# Editing a minibinder against an HTH luxR-type domain-containing protein

Target, an HTH luxR-type domain-containing protein (possibly a single domain of it): MYDDQATQDERVVEDEETLADPLDELDAQLSRLRSVADELRGSRGKAVLTGNQVELIEDGPTLLRTYERLQEEAKREVRVLDRPPYVTPPSNQQQLELDRLRAGVCYRAIYGTEVFESQDIMGVLPELQSAGEVSRVLAQVPMKMAVGDDDTALIGLTKRAVGDYHLLIRSSGLLDGLIATFEMLWALSIPMPALPFSGDFTSLRPADRDILLLLAGGATDDKISRHLRISPRTTQRRVRALMESLGAQTRFQAGVQAARRRWI

Starting binder, 81 residues: MKKRERKKLAKQIEELSEILREFKELSKEFKKDFSKSSDEDTKLLIMALEAFNYLLYNSFPKIYKRLKKILEEIEEEEKKK

In silico complex, binder last:
Amino acid sequence: MYDDQATQDERVVEDEETLADPLDELDAQLSRLRSVADELRGSRGKAVLTGNQVELIEDGPTLLRTYERLQEEAKREVRVLDRPPYVTPPSNQQQLELDRLRAGVCYRAIYGTEVFESQDIMGVLPELQSAGEVSRVLAQVPMKMAVGDDDTALIGLTKRAVGDYHLLIRSSGLLDGLIATFEMLWALSIPMPALPFSGDFTSLRPADRDILLLLAGGATDDKISRHLRISPRTTQRRVRALMESLGAQTRFQAGVQAARRRWI
Amino acid sequence: MKKRERKKLAKQIEELSEILREFKELSKEFKKDFSKSSDEDTKLLIMALEAFNYLLYNSFPKIYKRLKKILEEIEEEEKKK
Repeated sequence: MYDDQATQDERVVEDEETLADPLDELDAQLSRLRSVADELRGSRGKAVLTGNQVELIEDGPTLLRTYERLQEEAKREVRVLDRPPYVTPPSNQQQLELDRLRAGVCYRAIYGTEVFESQDIMGVLPELQSAGEVSRVLAQVPMKMAVGDDDTALIGLTKRAVGDYHLLIRSSGLLDGLIATFEMLWALSIPMPALPFSGDFTSLRPADRDILLLLAGGATDDKISRHLRISPRTTQRRVRALMESLGAQTRFQAGVQAARRRWI
Repeated sequence: MKKRERKKLAKQIEELSEILREFKELSKEFKKDFSKSSDEDTKLLIMALEAFNYLLYNSFPKIYKRLKKILEEIEEEEKKK
């Protein structure tokens, strides 16, 4: 929510938000990616290998300790690409993030739309946002990643025939590339609205709630029609009506607005 | 959006496509150059580069599609004058 993440941000809102144009940010990050490619080609990857810049993490306890250390050591910010499944419940990690936020560390998190179906994340997110987390949404988040300052990235690669693994990546051209990619995704993501405190979100009919959940997950009208066993014409009519009541111009906006109002 | 800004957006879309191709080629080159290495540091480099390419490849189609949609919307508005 750009207007009221904190009352102290009201002065920043005086500038028109076109100055945060994602296209201008895209130029900066494309240039950064080009530089990374040039460096990797010129050095034949040797700059990445110097000083143990990449570490493989193969077990859950080590992964959890590494993620905790990344957050504890960050002095300015933590960048997060978040997606399920979670190794431990988000509530187990909530207190550490709250402590770091209170210590003045900035958290920027990008969530996939599937997060709106997760009671685990939706159960912790209002307090994190209230404490200062800046949350945004994309239709799809491609992998898990956490970046501490400009120093360290922890990334997760899910499931191959061989198994899951995680990499800790330190200051290097690859880290710069990961950061540039995060910033591009951030610039094109949608701010997650503050969750409303109102208790009237249960006034939706069950079928309309199901439609909104499916829209938030990226479902097509055909998928909605099959799931709810209604005609395509009926689906189009209900989707249009829900979008109008939410003030949404796109199906993606409808999902975000429904979550913001706690209708789903 | 002005005519200059539309040209910038179109150029950015093309540049994004070139960068994707460049990192894919770089990964292929490193795999070929280091294919017979049993060195653990080389294995970690290749794993890290492939993880990075996975992030790029799965991020950029969404970015690319969004930028093309913005460009199309701008072109439609200008036809209306």

The binder lays two helices across a largely hydrophobic site. Helix 1 follows the target's Leu23, Leu30, Leu33 and Leu40, forming salt bridges with aspartates and arginines alongside them. Helix 2 covers a surface that runs from the target's Val54 past Leu174 and Leu178 to Leu188.

All structures and binding outcomes here are computed predictions, not measurements. Each variant is built on, and compared with, the best design so far, called the incumbent.

## S59E

The binder's Ser59, in helix 2, rests against the target's Leu185. The S59E variant's predicted affinity is lower than that of the starting design, which remains the incumbent.

Glu59 touches the target's Pro142 as well as Leu185, while the binder's Tyr54 loses contact with the target's Met143. A likely cost is placing a charge among nonpolar neighbors that cannot replace the water it sheds.

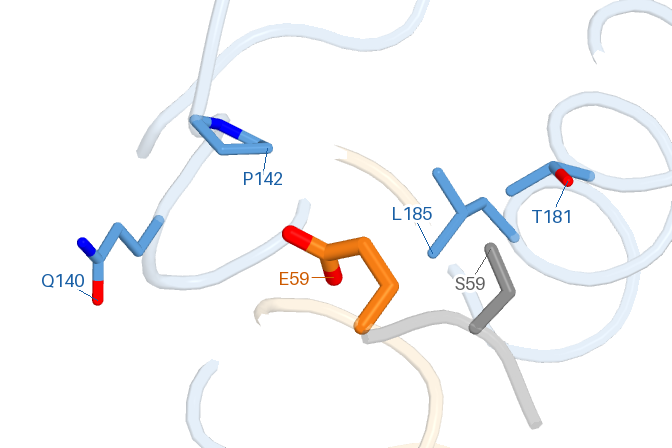
S59E near the target's Pro142 and Leu185, with the old side chain gray, the new one orange and target residues blue. Only one of the repeated predictions is pictured each time, with dashes for its possible hydrogen bonds; a bond that most other predictions lack is treated as absent in the text.

## K8R and L45S

Lys8, in helix 1, forms salt bridges with the target's Asp24 and Asp27. Leu45, in helix 2, lies against the target's Gly45, Val48 and Leu49. Swap in K8R and L45S, and the binder is predicted to bind much like the incumbent, so neither edit is kept.

Arg8 preserves both bridges, and Ser45 hydrogen-bonds to the backbone of the target's Val48 and Leu49. These polar contacts may offset the lost leucine bulk, though the edits' separate effects are unknown.

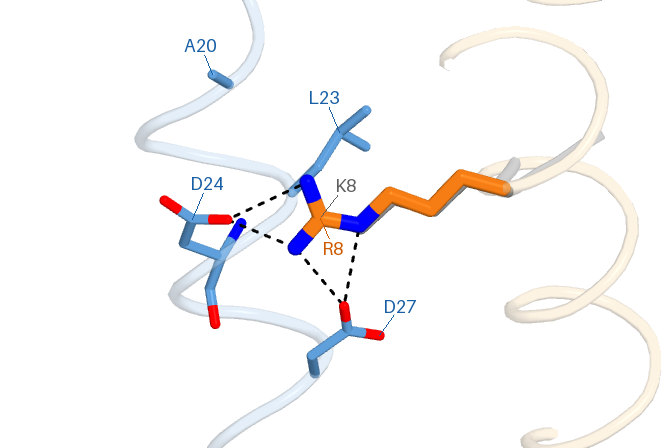
K8R beside the target's Leu23, Asp24 and Asp27, with the old binder laid onto the new pose.

## E18A

Glu18, in helix 1, pairs with the target's Arg34. E18A probably leaves the modelled binder holding on about as tightly, and the incumbent stays.

Ala18 makes no lasting contact, while the binder's Glu22 gains a bridge to the target's Arg41. Glu18 may be dispensable because the binder's Glu15 and Glu22 also engage Arg34.

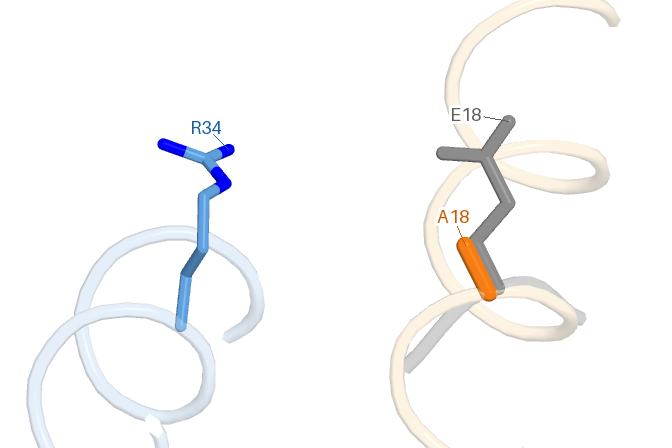
E18A and the target's Arg34.

## F52P and F60M

In helix 2, Phe52 sits against the target's Leu174, Gly177 and Leu178, and Phe60 against its Met184. Relative to the incumbent, F52P with F60M is predicted to be severely detrimental to binding, and both are dropped.

Pro52 retains only Leu174, Met60 still meets Met184, and the binder shifts on the target. Proline is the natural suspect, since it removes a broad ring and disrupts helical hydrogen bonding, but this pair does not isolate it.

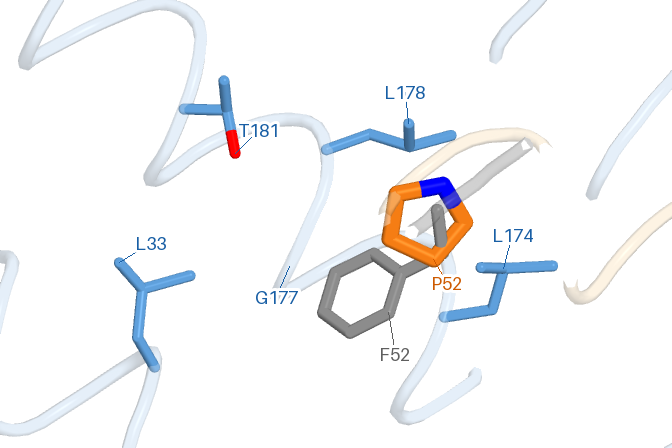
F52P among the target's Leu174, Gly177 and Leu178.

## E15S

Glu15, in helix 1, touches the target's Leu30 and forms a salt bridge with its Arg34. Taken on its own, E15S appears neutral for predicted binding and is not carried forward.

Ser15 hydrogen-bonds to Arg34, which suggests that a small polar group can stand in for the charge here.

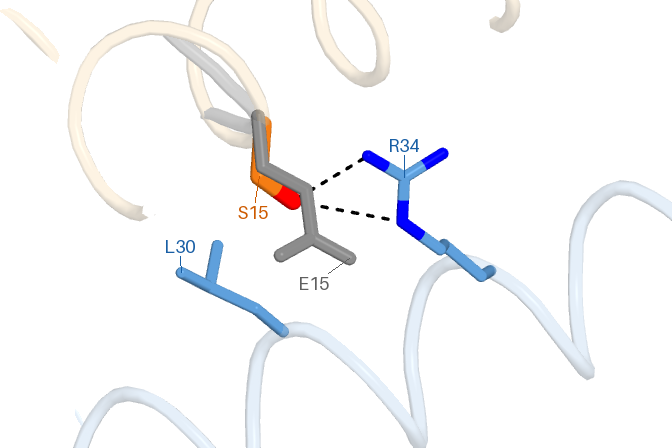
E15S beside the target's Leu30 and Arg34, with the old binder overlaid on the new pose.

## R66M and K69E

Arg66 and Lys69, in helix 2, have no stable contact with the target. Introducing R66M and K69E is expected to raise binding, and this variant becomes the incumbent.

Met66 settles against the target's Leu188 and Gly218, while Glu69 only grazes its Gly218 and Thr220. Methionine plausibly extends the hydrophobic interface, and the charge changes may ease repulsion within a lysine-rich helix. Neither edit can be credited alone.

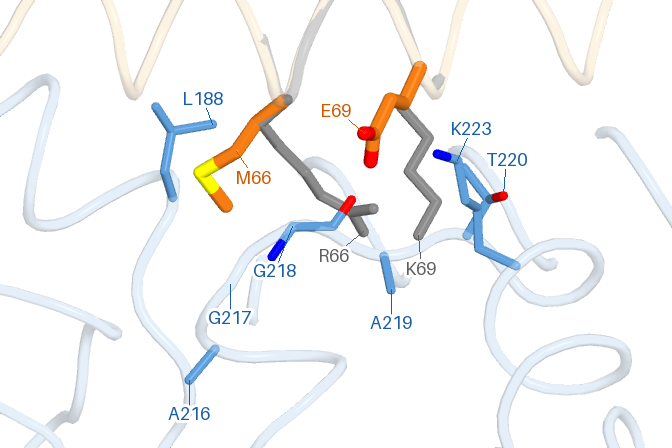
R66M and K69E near the target's Leu188, Gly218 and Thr220, with the old binder laid onto the new pose.

## F52Y and M66L

The binder's Phe52 now touches the target's Leu33 as well as Leu174, Gly177 and Leu178, and Met66 meets the target's Leu188 and Gly218. With F52Y and M66L, computed affinity falls below the incumbent's, so both edits are discarded.

Tyr52 hydrogen-bonds to the backbone of Gly177 but loses Leu33, and Leu66 merely brushes the target's Leu188 and Arg260. Either a hydroxyl in a nonpolar pocket or leucine's shorter reach could be responsible.

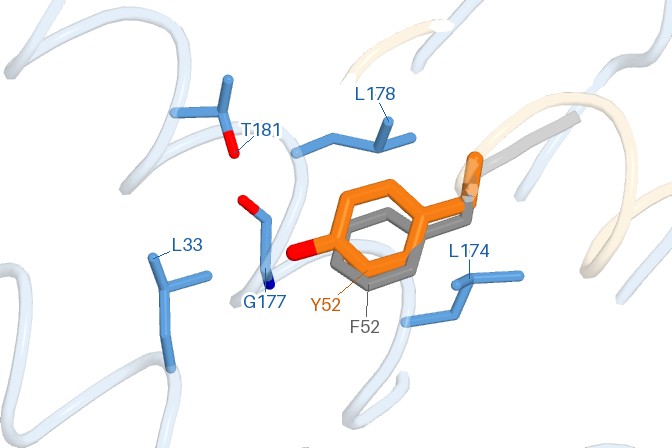
F52Y among the target's Leu33, Leu174, Gly177 and Leu178.

## L56M and S59R

In helix 2, Leu56 contacts the target's Thr181, and Ser59 its Leu185. Swap in L56M and S59R, and the design ends up a far weaker binder in the prediction. The incumbent stands.

Met56 touches the target's Leu33 instead, while Arg59 meets its Pro142 and approaches its Arg83. The binder also changes position. Repulsion between the arginines may contribute, and together with S59E this suggests that position 59 dislikes long charged side chains, although L56M may share the blame.

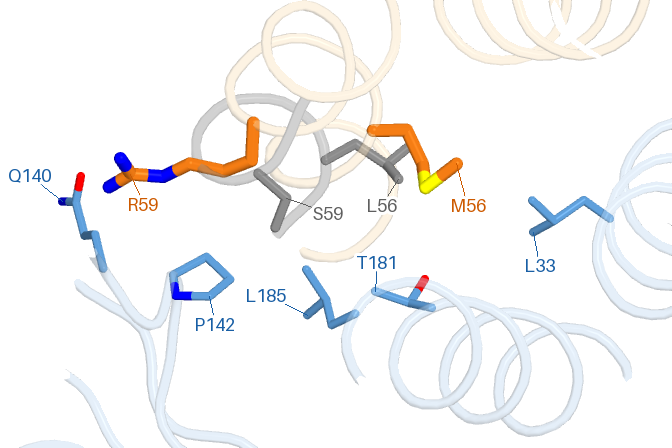
S59R and L56M with the target's Leu33, Pro142, Thr181 and Leu185.

## Y57D and F60A

In helix 2, Tyr57 makes no persistent target contact, whereas Phe60 lies against the target's Leu33 and Met184. Y57D and F60A probably leave predicted binding about as tight as before, and neither is adopted.

Neither new side chain holds a contact with the target. The Phe60 ring therefore seems less important than its location suggests, unless Y57D compensates for its removal.

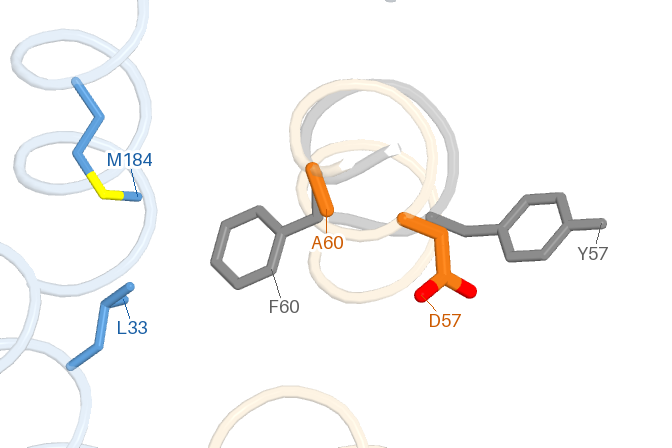
F60A and Y57D with the target's Leu33 and Met184.

## F52I

The binder's Phe52 spans the target's Leu33, Leu174, Gly177 and Leu178. Relative to the incumbent, F52I is likely detrimental to modelled binding, so phenylalanine stays.

Ile52 keeps Leu174 and Leu178 but misses Leu33 and Gly177. This single edit suggests that being hydrophobic is not enough: the pocket seems to suit the reach and flat shape of a phenyl ring.

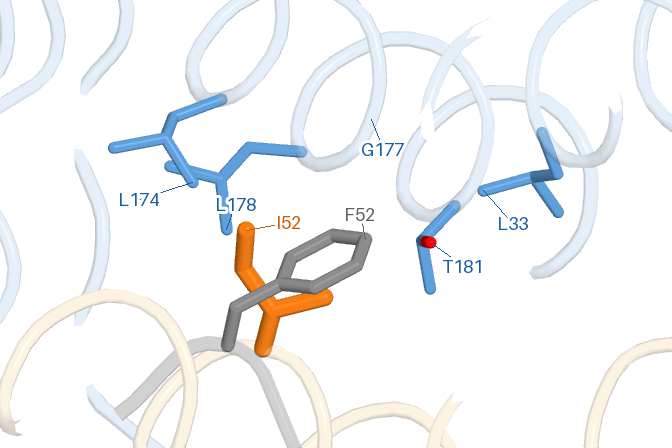
F52I among the target's Leu33, Leu174, Gly177 and Leu178.

## L26E and E78L

The binder's Leu26, in helix 1, leans on the target's Leu40 and Arg41, while Glu78, late in helix 2, has no regular target partner. Taken together, L26E and E78L appear to disfavor predicted binding and are set aside.

Glu26 keeps both neighbors and adds salt bridges to the target's Arg41 and Arg44, while Leu78 stays off the interface. However, the binder's Phe30 loses the target's Arg44 and Gly45. The bridges may not repay the lost packing and a partly buried charge, though an exposed leucine could also carry a cost.

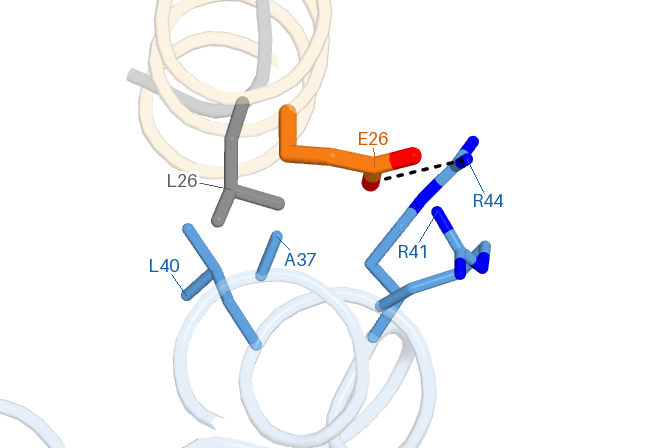
L26E beside the target's Leu40, Arg41 and Arg44.

## Y64K

Tyr64, in helix 2, has no sustained contact with the target. Introducing Y64K is predicted to strengthen binding, making this variant the incumbent.

Lys64 does not engage the target either, and the binder's Ser59 loses its contact with the target's Leu185. The contacts do not explain the gain.

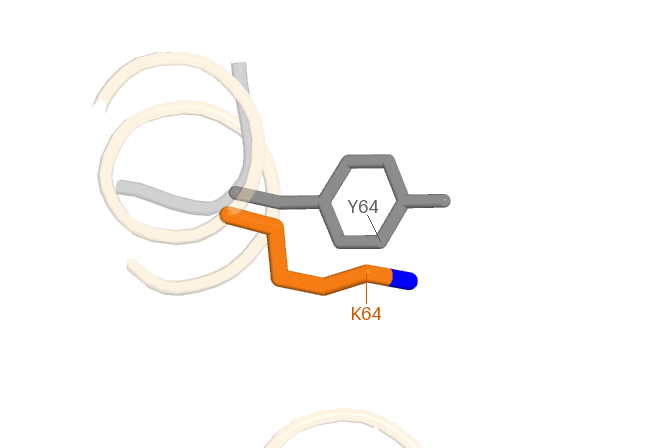
Y64K, with no target residue close enough to be drawn.

## E15M and E78Q

The binder's Glu15 pairs with the target's Arg34 but also lies near its like-charged Asp27, and the binder's Glu78 remains off the interface. With E15M and E78Q, computed affinity seems about the same as the incumbent's, so neither is retained.

Met15 rests on the target's Leu30, Gln78 finds no partner, and the binder's Lys8 loses its bridge to Asp27. Added packing and relief from repulsion may balance the lost salt bridges.

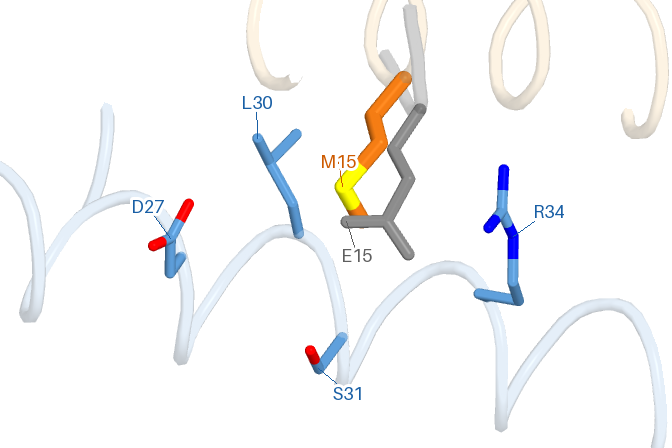
E15M near the target's Asp27, Leu30 and Arg34.

## A48Y

Ala48, in helix 2, sits against the target's Val54. Swap in A48Y, and the binder is expected to end up much weaker, so the edit is rejected.

Tyr48 reaches the target's Leu49, Val54, Ser172 and Leu174, hydrogen-bonding to the backbone of Leu174. Yet the binder shifts, separating its Glu29 from the target's Arg41 and its Leu44 from the target's Leu56. The ring probably acts as a wedge in a space suited to a small side chain.

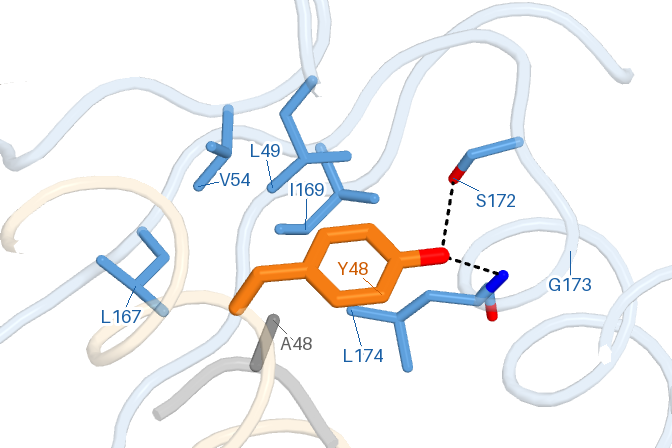
A48Y among the target's Leu49, Val54, Ser172 and Leu174.

## The final design

The best design overall carries Y64K, R66M and K69E, and is predicted to bind better than the start, with a confidently modelled interface.

Final sequence: MKKRERKKLAKQIEELSEILREFKELSKEFKKDFSKSSDEDTKLLIMALEAFNYLLYNSFPKIKKMLKEILEEIEEEEKKK

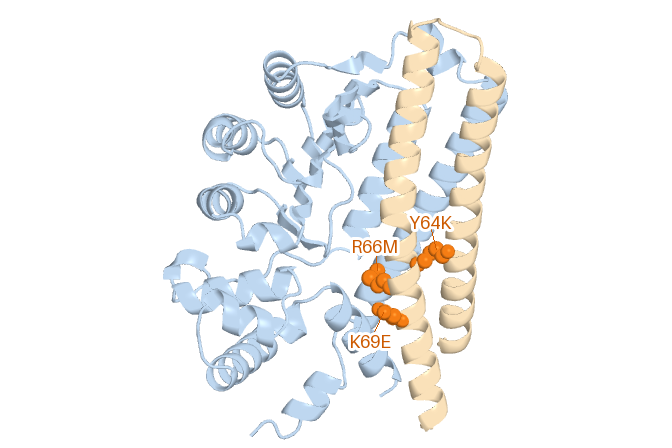
The final complex, with the target pale blue, the binder pale orange and the side chains that differ from the start as orange spheres.

## What this target wants from a binder

The predictions favor a closely fitted hydrophobic interface with charged edges. On the binder, that means phenylalanine at 52, a small residue at 48, a small uncharged one at 59 and probably leucine at 26. They also favor Met66 and Glu69 as a pair, and lysine at 64, outside the interface. The binder's Ile19, Phe23, Phe30 and Leu55 supply further modelled packing, and its Glu22, Glu29 and Asp33 meet the target's arginines, though none of these is tested by an edit.

Binder positions 15 and 18 appear tolerant, as do 8, 45, 57 and 60 within the pairs tried. The predictions argue against bulk at 48, long charged side chains at 59 and replacing the phenyl ring at 52. They also caution against trading good packing for an extra hydrogen bond or salt bridge, since several variants gain one and still lose predicted affinity.